Engineer: The target is 4a-hydroxytetrahydrobiopterin dehydratase from Pseudomonadota.

Target sequence: MMEPTALESSKESARDAALSAAPGWQWSERPPSLFRRFQFGSYGQTRQFLDRLAEQSDALGVQPQNINFGTTYVNVTISASGPNLSESECRLAAELGRLATA

Starting nanobody, numbered sequentially: EVQLLESGGGEVQPGGSLRLSCAASGFTFSNFDMSWYRQAPGKQREWVSVITSGGKIDYAESVKGRFTISRDNAKNTLYLQMSSLRAEDTAVYYCTSFSLPLGGYVFIVEYWGQGTLVTVKP

Computed backbone of the complex, before any changes:
């Protein structure tokens, strides 16, 4: 049975930390990334979320890798700029989750 | 220079109708989502309706069935047909445009008009 290397264990710890900090997000690899689809009751709510997303992105200095939206949804992908997601990248995901429930 | 120039506001009795127009220039109109917002005295600005660049339409619940949004890309003009007007529809109405180019970067492009006043007499 192959045991994970120290690097593999460090990446598993980083994944677990990211998902703990940002509940409701989906994890993916190459690079480490968080994805979430946000849904809203109207275009007005969707636009309000996009405005708040832009403010948080600027405040935290984190550029989402991808944003896709329609009249009632926003899909956000936040990808690691380094080997793992940074604290700021995870914080953006967490803040967007809070904004969507507020 | 970008311009959004609203017209068609005025005074109307409850149950009446008005048609707002917004003449746009200085940007590629057909690439933008076009919206109406309104702001009543002492209240926060609220979204009223959208017609997207792809032609999808949505309305705030308070105006569904009474307001109709449309656009004419050949004339660079946005419209709002308002019917069955109520006192609570009294507000300054703003034409707005919005684009998030390329879908990657958070690079919002947004323009606002000066507004046109709609007054529904109580």

Analyst: All structures and effects on binding here are computed estimates, untested by experiment.

Engineer: The first step is Y to G at position 105 in the nanobody's CDR3, where tyrosine rests against target Q63. Is predicted binding better, worse or the same?

Analyst: Far worse, so the start remains the parent sequence. The variant has no reliable placement on the target, leaving no contacts to explain why.

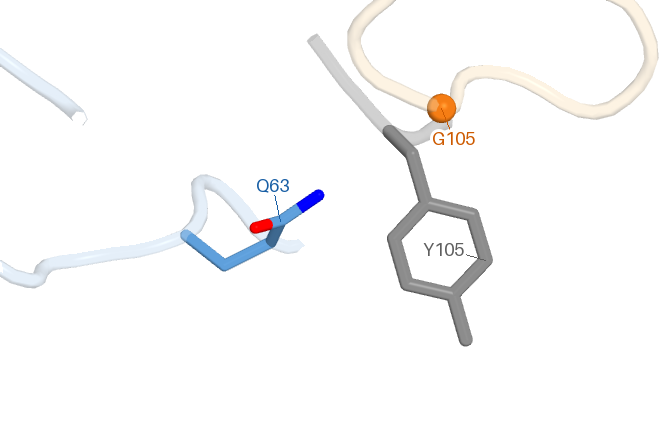
Y to G at position 105, overlaid on the earlier pose, with the old side chain gray, the new residue orange and target Q63 blue. Here and below, any dashes link polar atoms that lie close in one sampled model; the text goes by what most predictions agree on, which may be fewer bonds.

Engineer: Next is D to F at position 33 in CDR1, where aspartate grazes target Y43 and F69. Is predicted binding worse?

Analyst: No, it is better, and this becomes the parent sequence. Phenylalanine sits against target Y43, F69 and G70. A ring probably suits this aromatic patch better than a carboxylate, which is costly to remove from water.

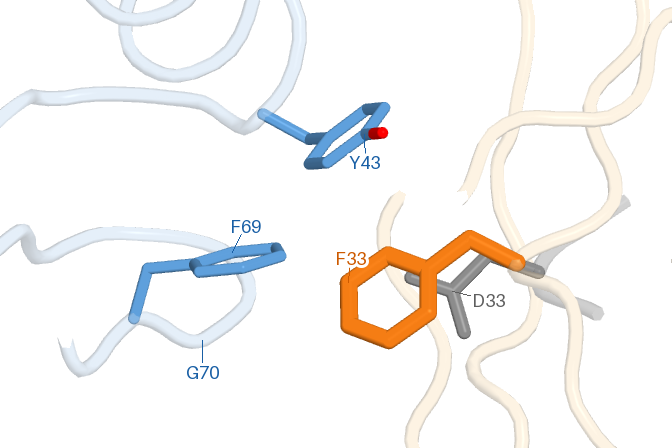
D to F at position 33, with target Y43, F69 and G70.

Engineer: CDR2's K56 only brushes target T71. Does K to D at position 56 improve binding?

Analyst: Yes, predicted binding improves, and the substitution is kept. Aspartate also just brushes T71, while binder L102 gains contact with target N66 and I67. The charge reversal may act indirectly, but the local contacts don't explain it.

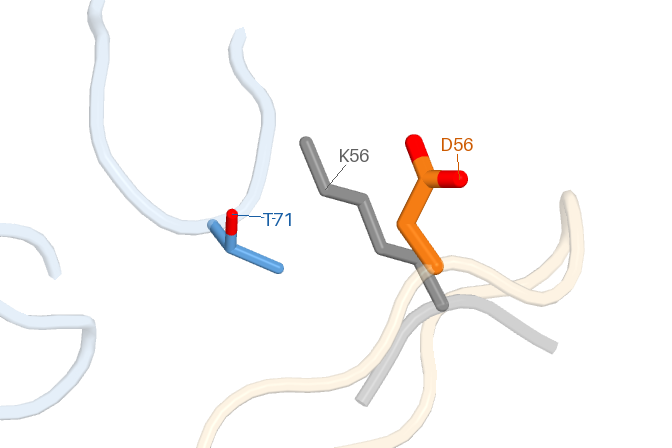
K to D at position 56, with target T71.

Engineer: Now take F to I at position 33 and Y to N at position 105. The phenylalanine covers target Y43, F69 and G70, and the tyrosine now grazes Q63. Is binding preserved?

Analyst: No, it is predicted to fall, so neither is kept. Binder N105 hydrogen-bonds to target Q63, but I33 retains only target F69, and binder L102 loses target N66. Reduced aromatic coverage may outweigh the new bond.

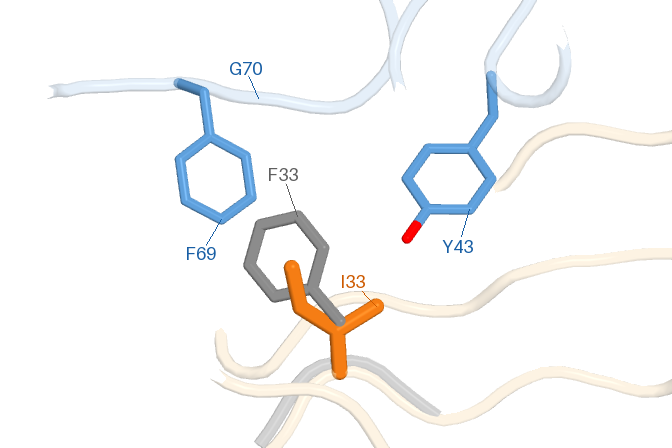
F to I at position 33, with target Y43, F69 and G70.

Engineer: CDR2's V50 contacts target Y43, and CDR3's L100 lies on target I67 and F69. Are V to I at position 50 and L to R at position 100 bad news?

Analyst: Yes, modelled binding suffers badly, and both are dropped. The binder shifts. Its I50 still meets target Y43, but R100 has no stable contact, and its F33, F98 and L102 lose target Y43, L50 and N66, respectively. Charge may suit leucine's hydrophobic site poorly, though this step cannot separate the substitutions.

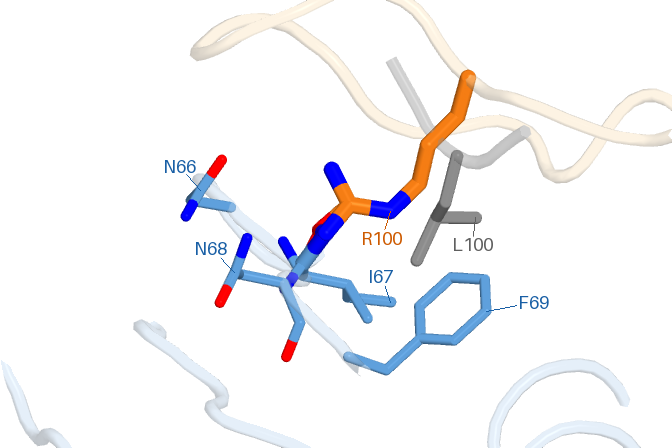
L to R at position 100, with the old binder overlaid on the new pose beside target N66, I67, N68 and F69.

Engineer: Does V to I at position 50 alone, against target Y43, make the binder less effective?

Analyst: Yes, far less in the prediction, so valine stays. Isoleucine keeps that contact, but binder F33 loses target Y43, and binder L102 loses target N66 and I67. The extra methyl group may crowd a tight fit.

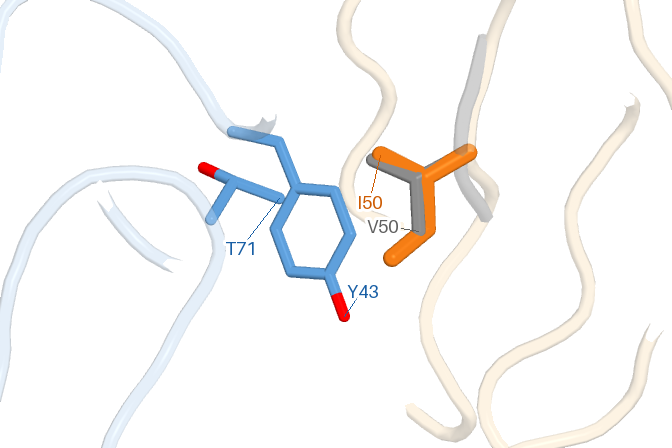
V to I at position 50, with target Y43 and T71.

Engineer: Next are I to T at position 57 and Y to G at position 105, whose old residues skim target T71 and Q63, respectively. Better, worse or the same?

Analyst: Better in the prediction, and both join the parent sequence. Binder T57 still skims target T71, and G105 hydrogen-bonds through its backbone to target Q63, although binder V106 loses target P64. Glycine may let the loop approach more closely. Alone it fares far worse in the starting sequence, so its effect apparently depends on the other substitutions.

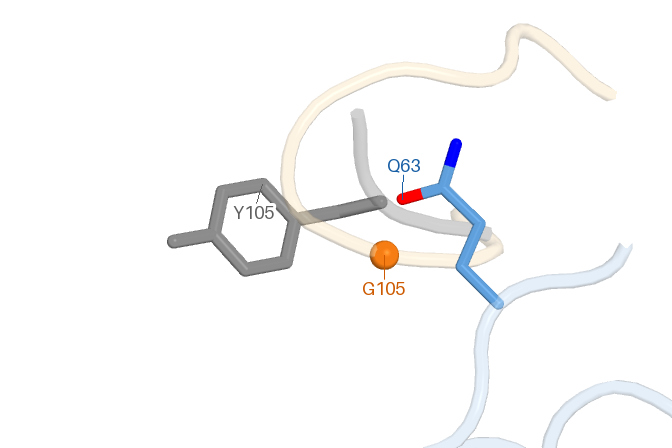
Y to G at position 105, with target Q63.

Engineer: Binder F33 covers target Y43, F69 and G70, while binder S53 has no lasting contact. Is binding worse with F to E at position 33 and S to R at position 53?

Analyst: Yes, it is predicted to be far worse, and neither stays. Glutamate keeps only target F69, arginine finds no partner, and binder G104 loses its backbone hydrogen bond to target Q63. Returning an acid to the aromatic patch is a plausible cause.

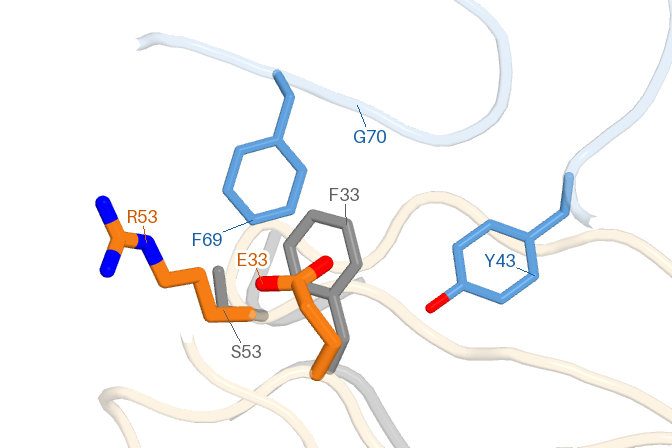
F to E at position 33 and S to R at position 53, with target Y43, F69 and G70.

Engineer: What about F to M at position 33, on that same patch, with L to E at position 100, on target I67 and F69? Does binding improve?

Analyst: No, computed binding declines sharply, and the parent sequence stands. No dependable bound arrangement emerges. Losing a ring while putting charge on a hydrophobic surface could be responsible.

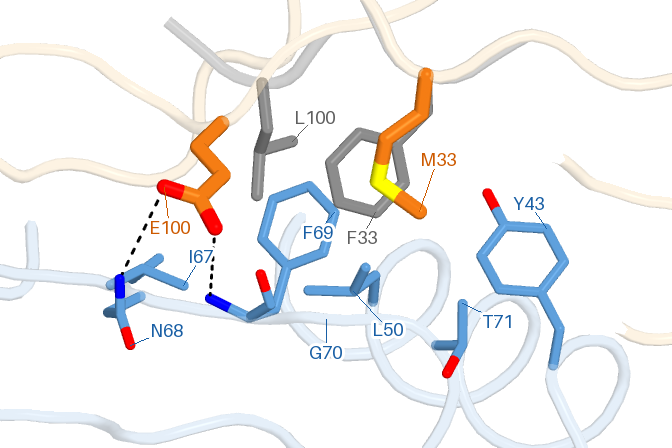
F to M at position 33 and L to E at position 100, with target Y43, L50, I67, N68, F69, G70 and T71.

Engineer: In CDR3, V106 nestles among target L53, A54, S57 and I67, and I108 meets target D51 and A54. Is binding preserved with V to P at position 106 and I to V at position 108?

Analyst: No, predicted binding is greatly reduced, so both are discarded. Proline has no stable contact, valine only grazes target R47 and A54, and binder G104 and G105 lose their backbone bonds to target Q63. Proline's rigidity and valine's shorter reach may unseat the loop.

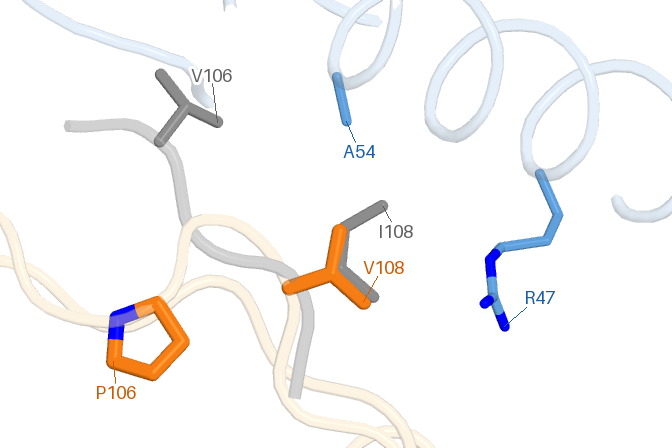
V to P at position 106 and I to V at position 108, with the old binder overlaid on the new pose beside target R47 and A54.

Engineer: CDR2's D58 hydrogen-bonds to the backbone of target Y43 and lies against Y43 and T71. Binder V106 occupies the site just described. Are D to L at position 58 and V to Q at position 106 bad news?

Analyst: Yes, expected binding suffers heavily, and neither is kept. Leucine merely skims target Y43, T71 and T72, glutamine skims A54 and Q63, and binder L102 loses target I67. Leucine's side chain cannot hydrogen-bond, and glutamine is probably too long and polar for valine's site.

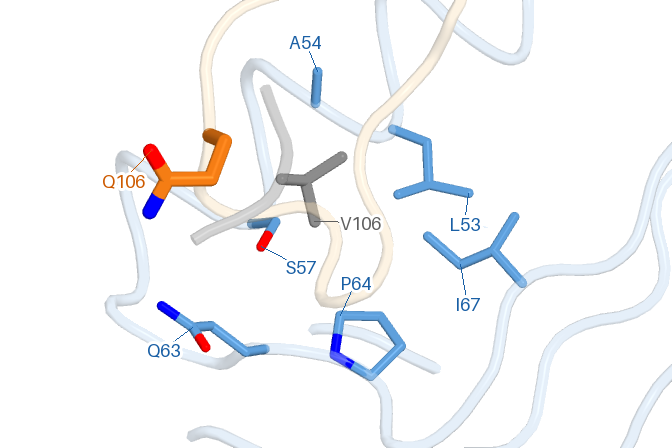
V to Q at position 106, with target L53, A54, S57, Q63, P64 and I67.

Engineer: Does I to W at position 108, where isoleucine meets target D51 and A54, make the binder less effective?

Analyst: Yes, less effective as modelled, so isoleucine stays. Tryptophan contacts target L50 and A54, and framework W47 gains target S42. However, binder L102 loses target N66 and I67, and binder G104 loses its bond to target Q63. The bulky ring may displace the loop.

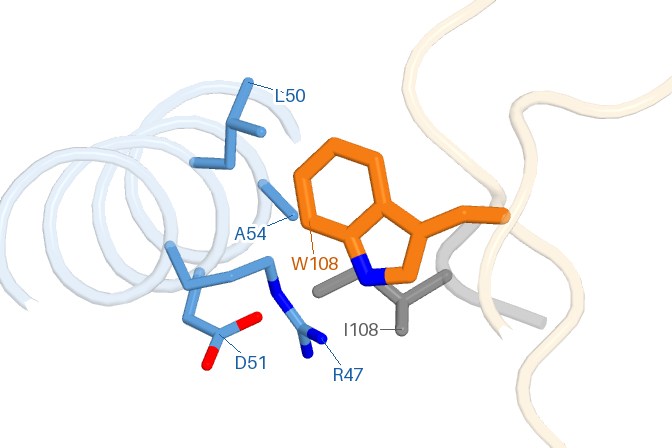
I to W at position 108, with target R47, L50, D51 and A54.

Engineer: Next are P to R at position 101 and F to H at position 107, both CDR3 sites without lasting target contact. Better, worse or the same?

Analyst: Predicted binding is better, and both enter the parent sequence. Neither new residue holds a contact, but binder L100 gains target L50, while binder L102 and the G103 backbone engage target Q63. Binder D58 loses its packing against target Y43 but keeps the hydrogen bond. The pair may help indirectly by reshaping the loop.

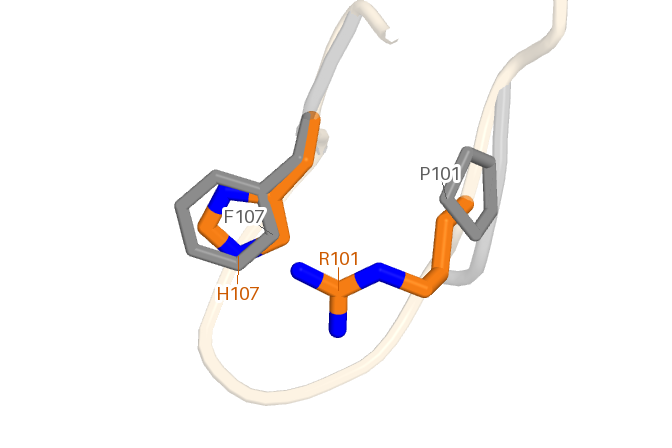
P to R at position 101 and F to H at position 107, with no target residue near enough to draw.

Engineer: Binder D58 bonds to target Y43 and touches T71, while binder V106 meets target L53, A54, S57 and I67. Is binding worse with D to S at position 58 and V to P at position 106?

Analyst: Yes, the prediction is worse, so both are dropped. Proline keeps valine's contacts and adds target P64. Serine touches target T71, as binder V50 now does, but lacks the hydrogen bond. That loss may matter, along with reduced contact at binder W47, L100 and L102.

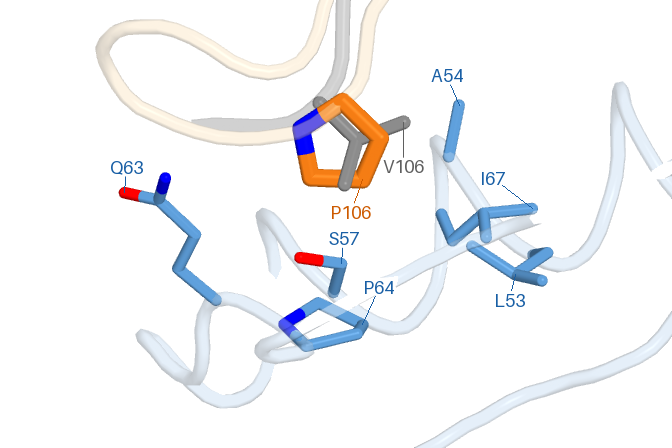
V to P at position 106, with target L53, A54, S57, Q63, P64 and I67.

Engineer: Take T to S at position 57, which grazes target T71, and V to Q at position 106, in that same site between helix and strand. Does binding improve?

Analyst: No, predicted binding falls steeply, and the parent sequence stands. Serine has no stable contact. Glutamine meets target A54, S57 and P64 but misses L53 and I67, and binder W47, L100 and L102 lose contacts. Again, a polar side chain seems ill suited to valine's hydrophobic partners.

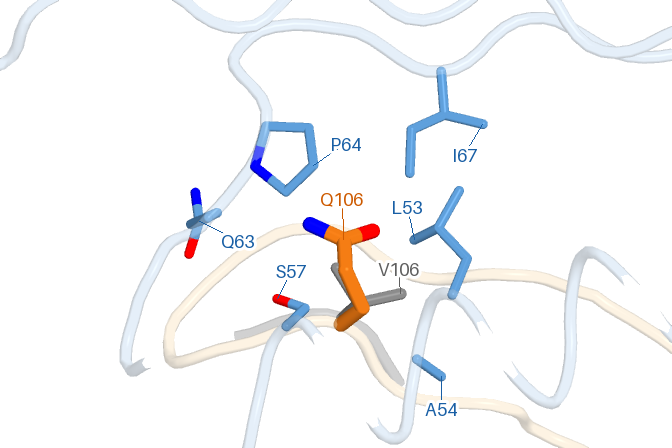
V to Q at position 106, with target L53, A54, S57, Q63, P64 and I67.

Engineer: Binder L100 now spans target L50, I67 and F69, and binder I108 rests on target A54. Is binding preserved with L to V at position 100 and I to R at position 108?

Analyst: Yes, essentially preserved in the prediction, though neither is carried forward. Valine reaches only target F69, while arginine keeps A54 and forms a salt bridge with D51. Binder W47 loses target G44, and binder D58 loses its hydrogen bond. The salt bridge may offset these losses.

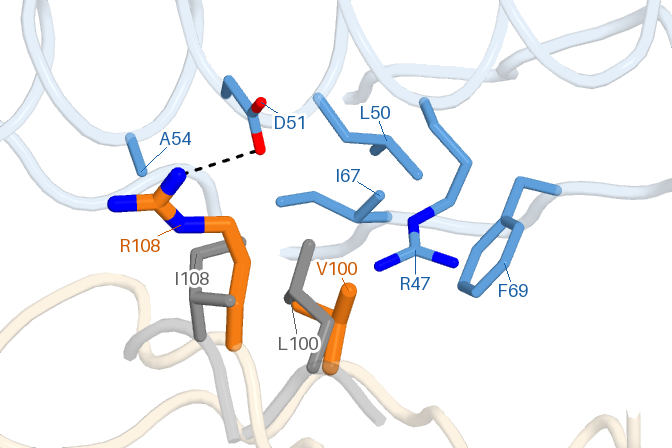
L to V at position 100 and I to R at position 108, with target R47, L50, D51, A54, I67 and F69.

Engineer: CDR3's F98 lies against target R47, L50 and F69, and its V106 against target L53, A54, S57 and I67. Do F to I at position 98 and V to L at position 106 make the binder less effective?

Analyst: Yes, far less as computed, so neither stays. Leucine retains valine's contacts, but isoleucine keeps only target R47. Binder I108 gains target L50, while binder F33, L100 and L102 lose contacts. The missing ring may leave a gap, though added bulk at 106 could contribute.

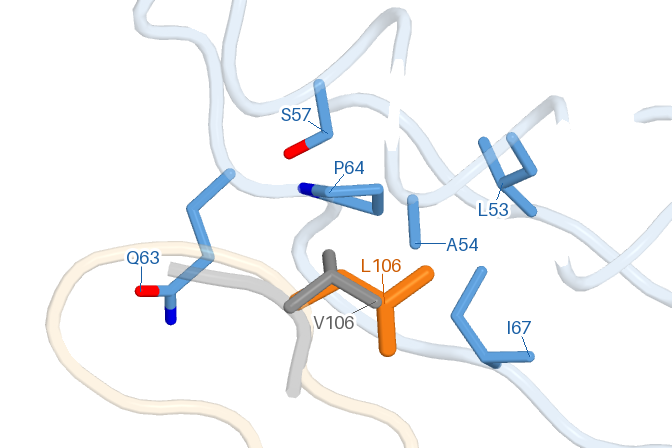
V to L at position 106, with target L53, A54, S57, Q63, P64 and I67.

Engineer: Consider F to L at position 98 and L to D at position 100, whose old residues share target L50 and F69. Better, worse or the same?

Analyst: Far worse in the prediction, and both are discarded. Leucine holds target R47 and F69 but not L50, and aspartate only grazes F69. Binder D58 and I108 gain contacts, while L102 and G103 lose some. A smaller side chain beside a new charge probably disrupts the hydrophobic cluster.

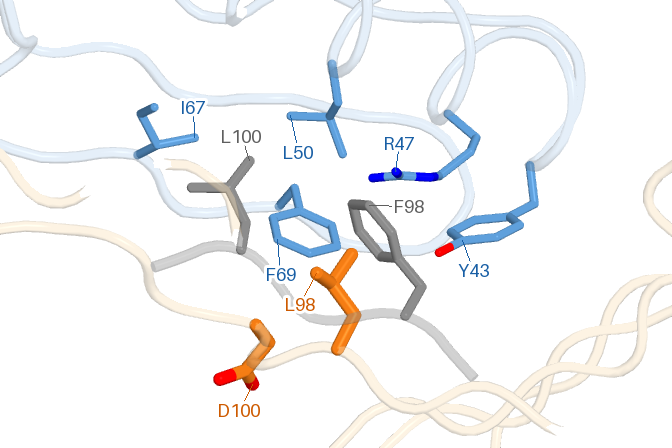
F to L at position 98 and L to D at position 100, with target Y43, R47, L50, I67 and F69.

Engineer: Which design is best overall?

Analyst: The one from step 13, predicted to bind far better than the start, with a confidently modelled interface. It carries D to F at position 33, K to D at 56, I to T at 57, P to R at 101, Y to G at 105 and F to H at 107.

Final sequence: EVQLLESGGGEVQPGGSLRLSCAASGFTFSNFFMSWYRQAPGKQREWVSVITSGGDTDYAESVKGRFTISRDNAKNTLYLQMSSLRAEDTAVYYCTSFSLRLGGGVHIVEYWGQGTLVTVKP

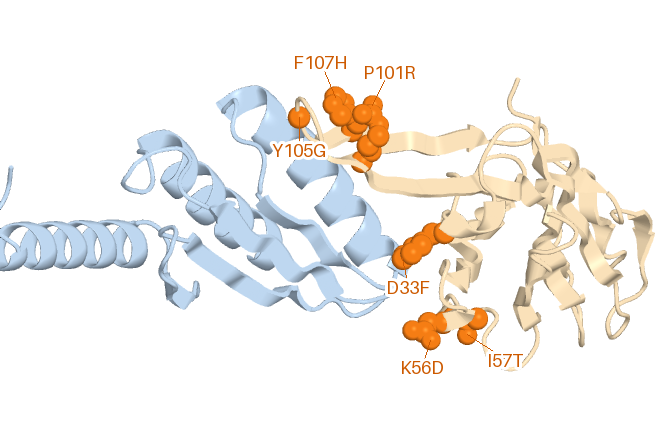
The final complex, with the target pale blue, the binder pale orange and side chains that differ from the start as orange spheres.

Engineer: What does this target want from a binder?

Analyst: The predictions favor hydrophobic coverage of target Y43, L50, I67 and F69, using aromatic rings at binder positions 33 and 98 and leucines at 100 and 102. Compact valines suit position 50, beside target Y43, and position 106, against the target helix.

Around that core, framework W47 rests on target Y43 and G44, binder D58 bonds to the Y43 backbone, and binder E110 forms a salt bridge with target R47. Binder glycines 103 to 105 offer backbone hydrogen bonds to target Q63, though G105 is favored only alongside other substitutions. Residues with little contact also matter, including binder D56 and the R101 and H107 pair.

The predictions argue against isoleucine at binder position 50 and tryptophan at 108. Mostly from paired substitutions, they also disfavor an acid at 33, charge at 100, glutamine or proline at 106, and giving up the ring at 98 or the hydrogen bond at 58.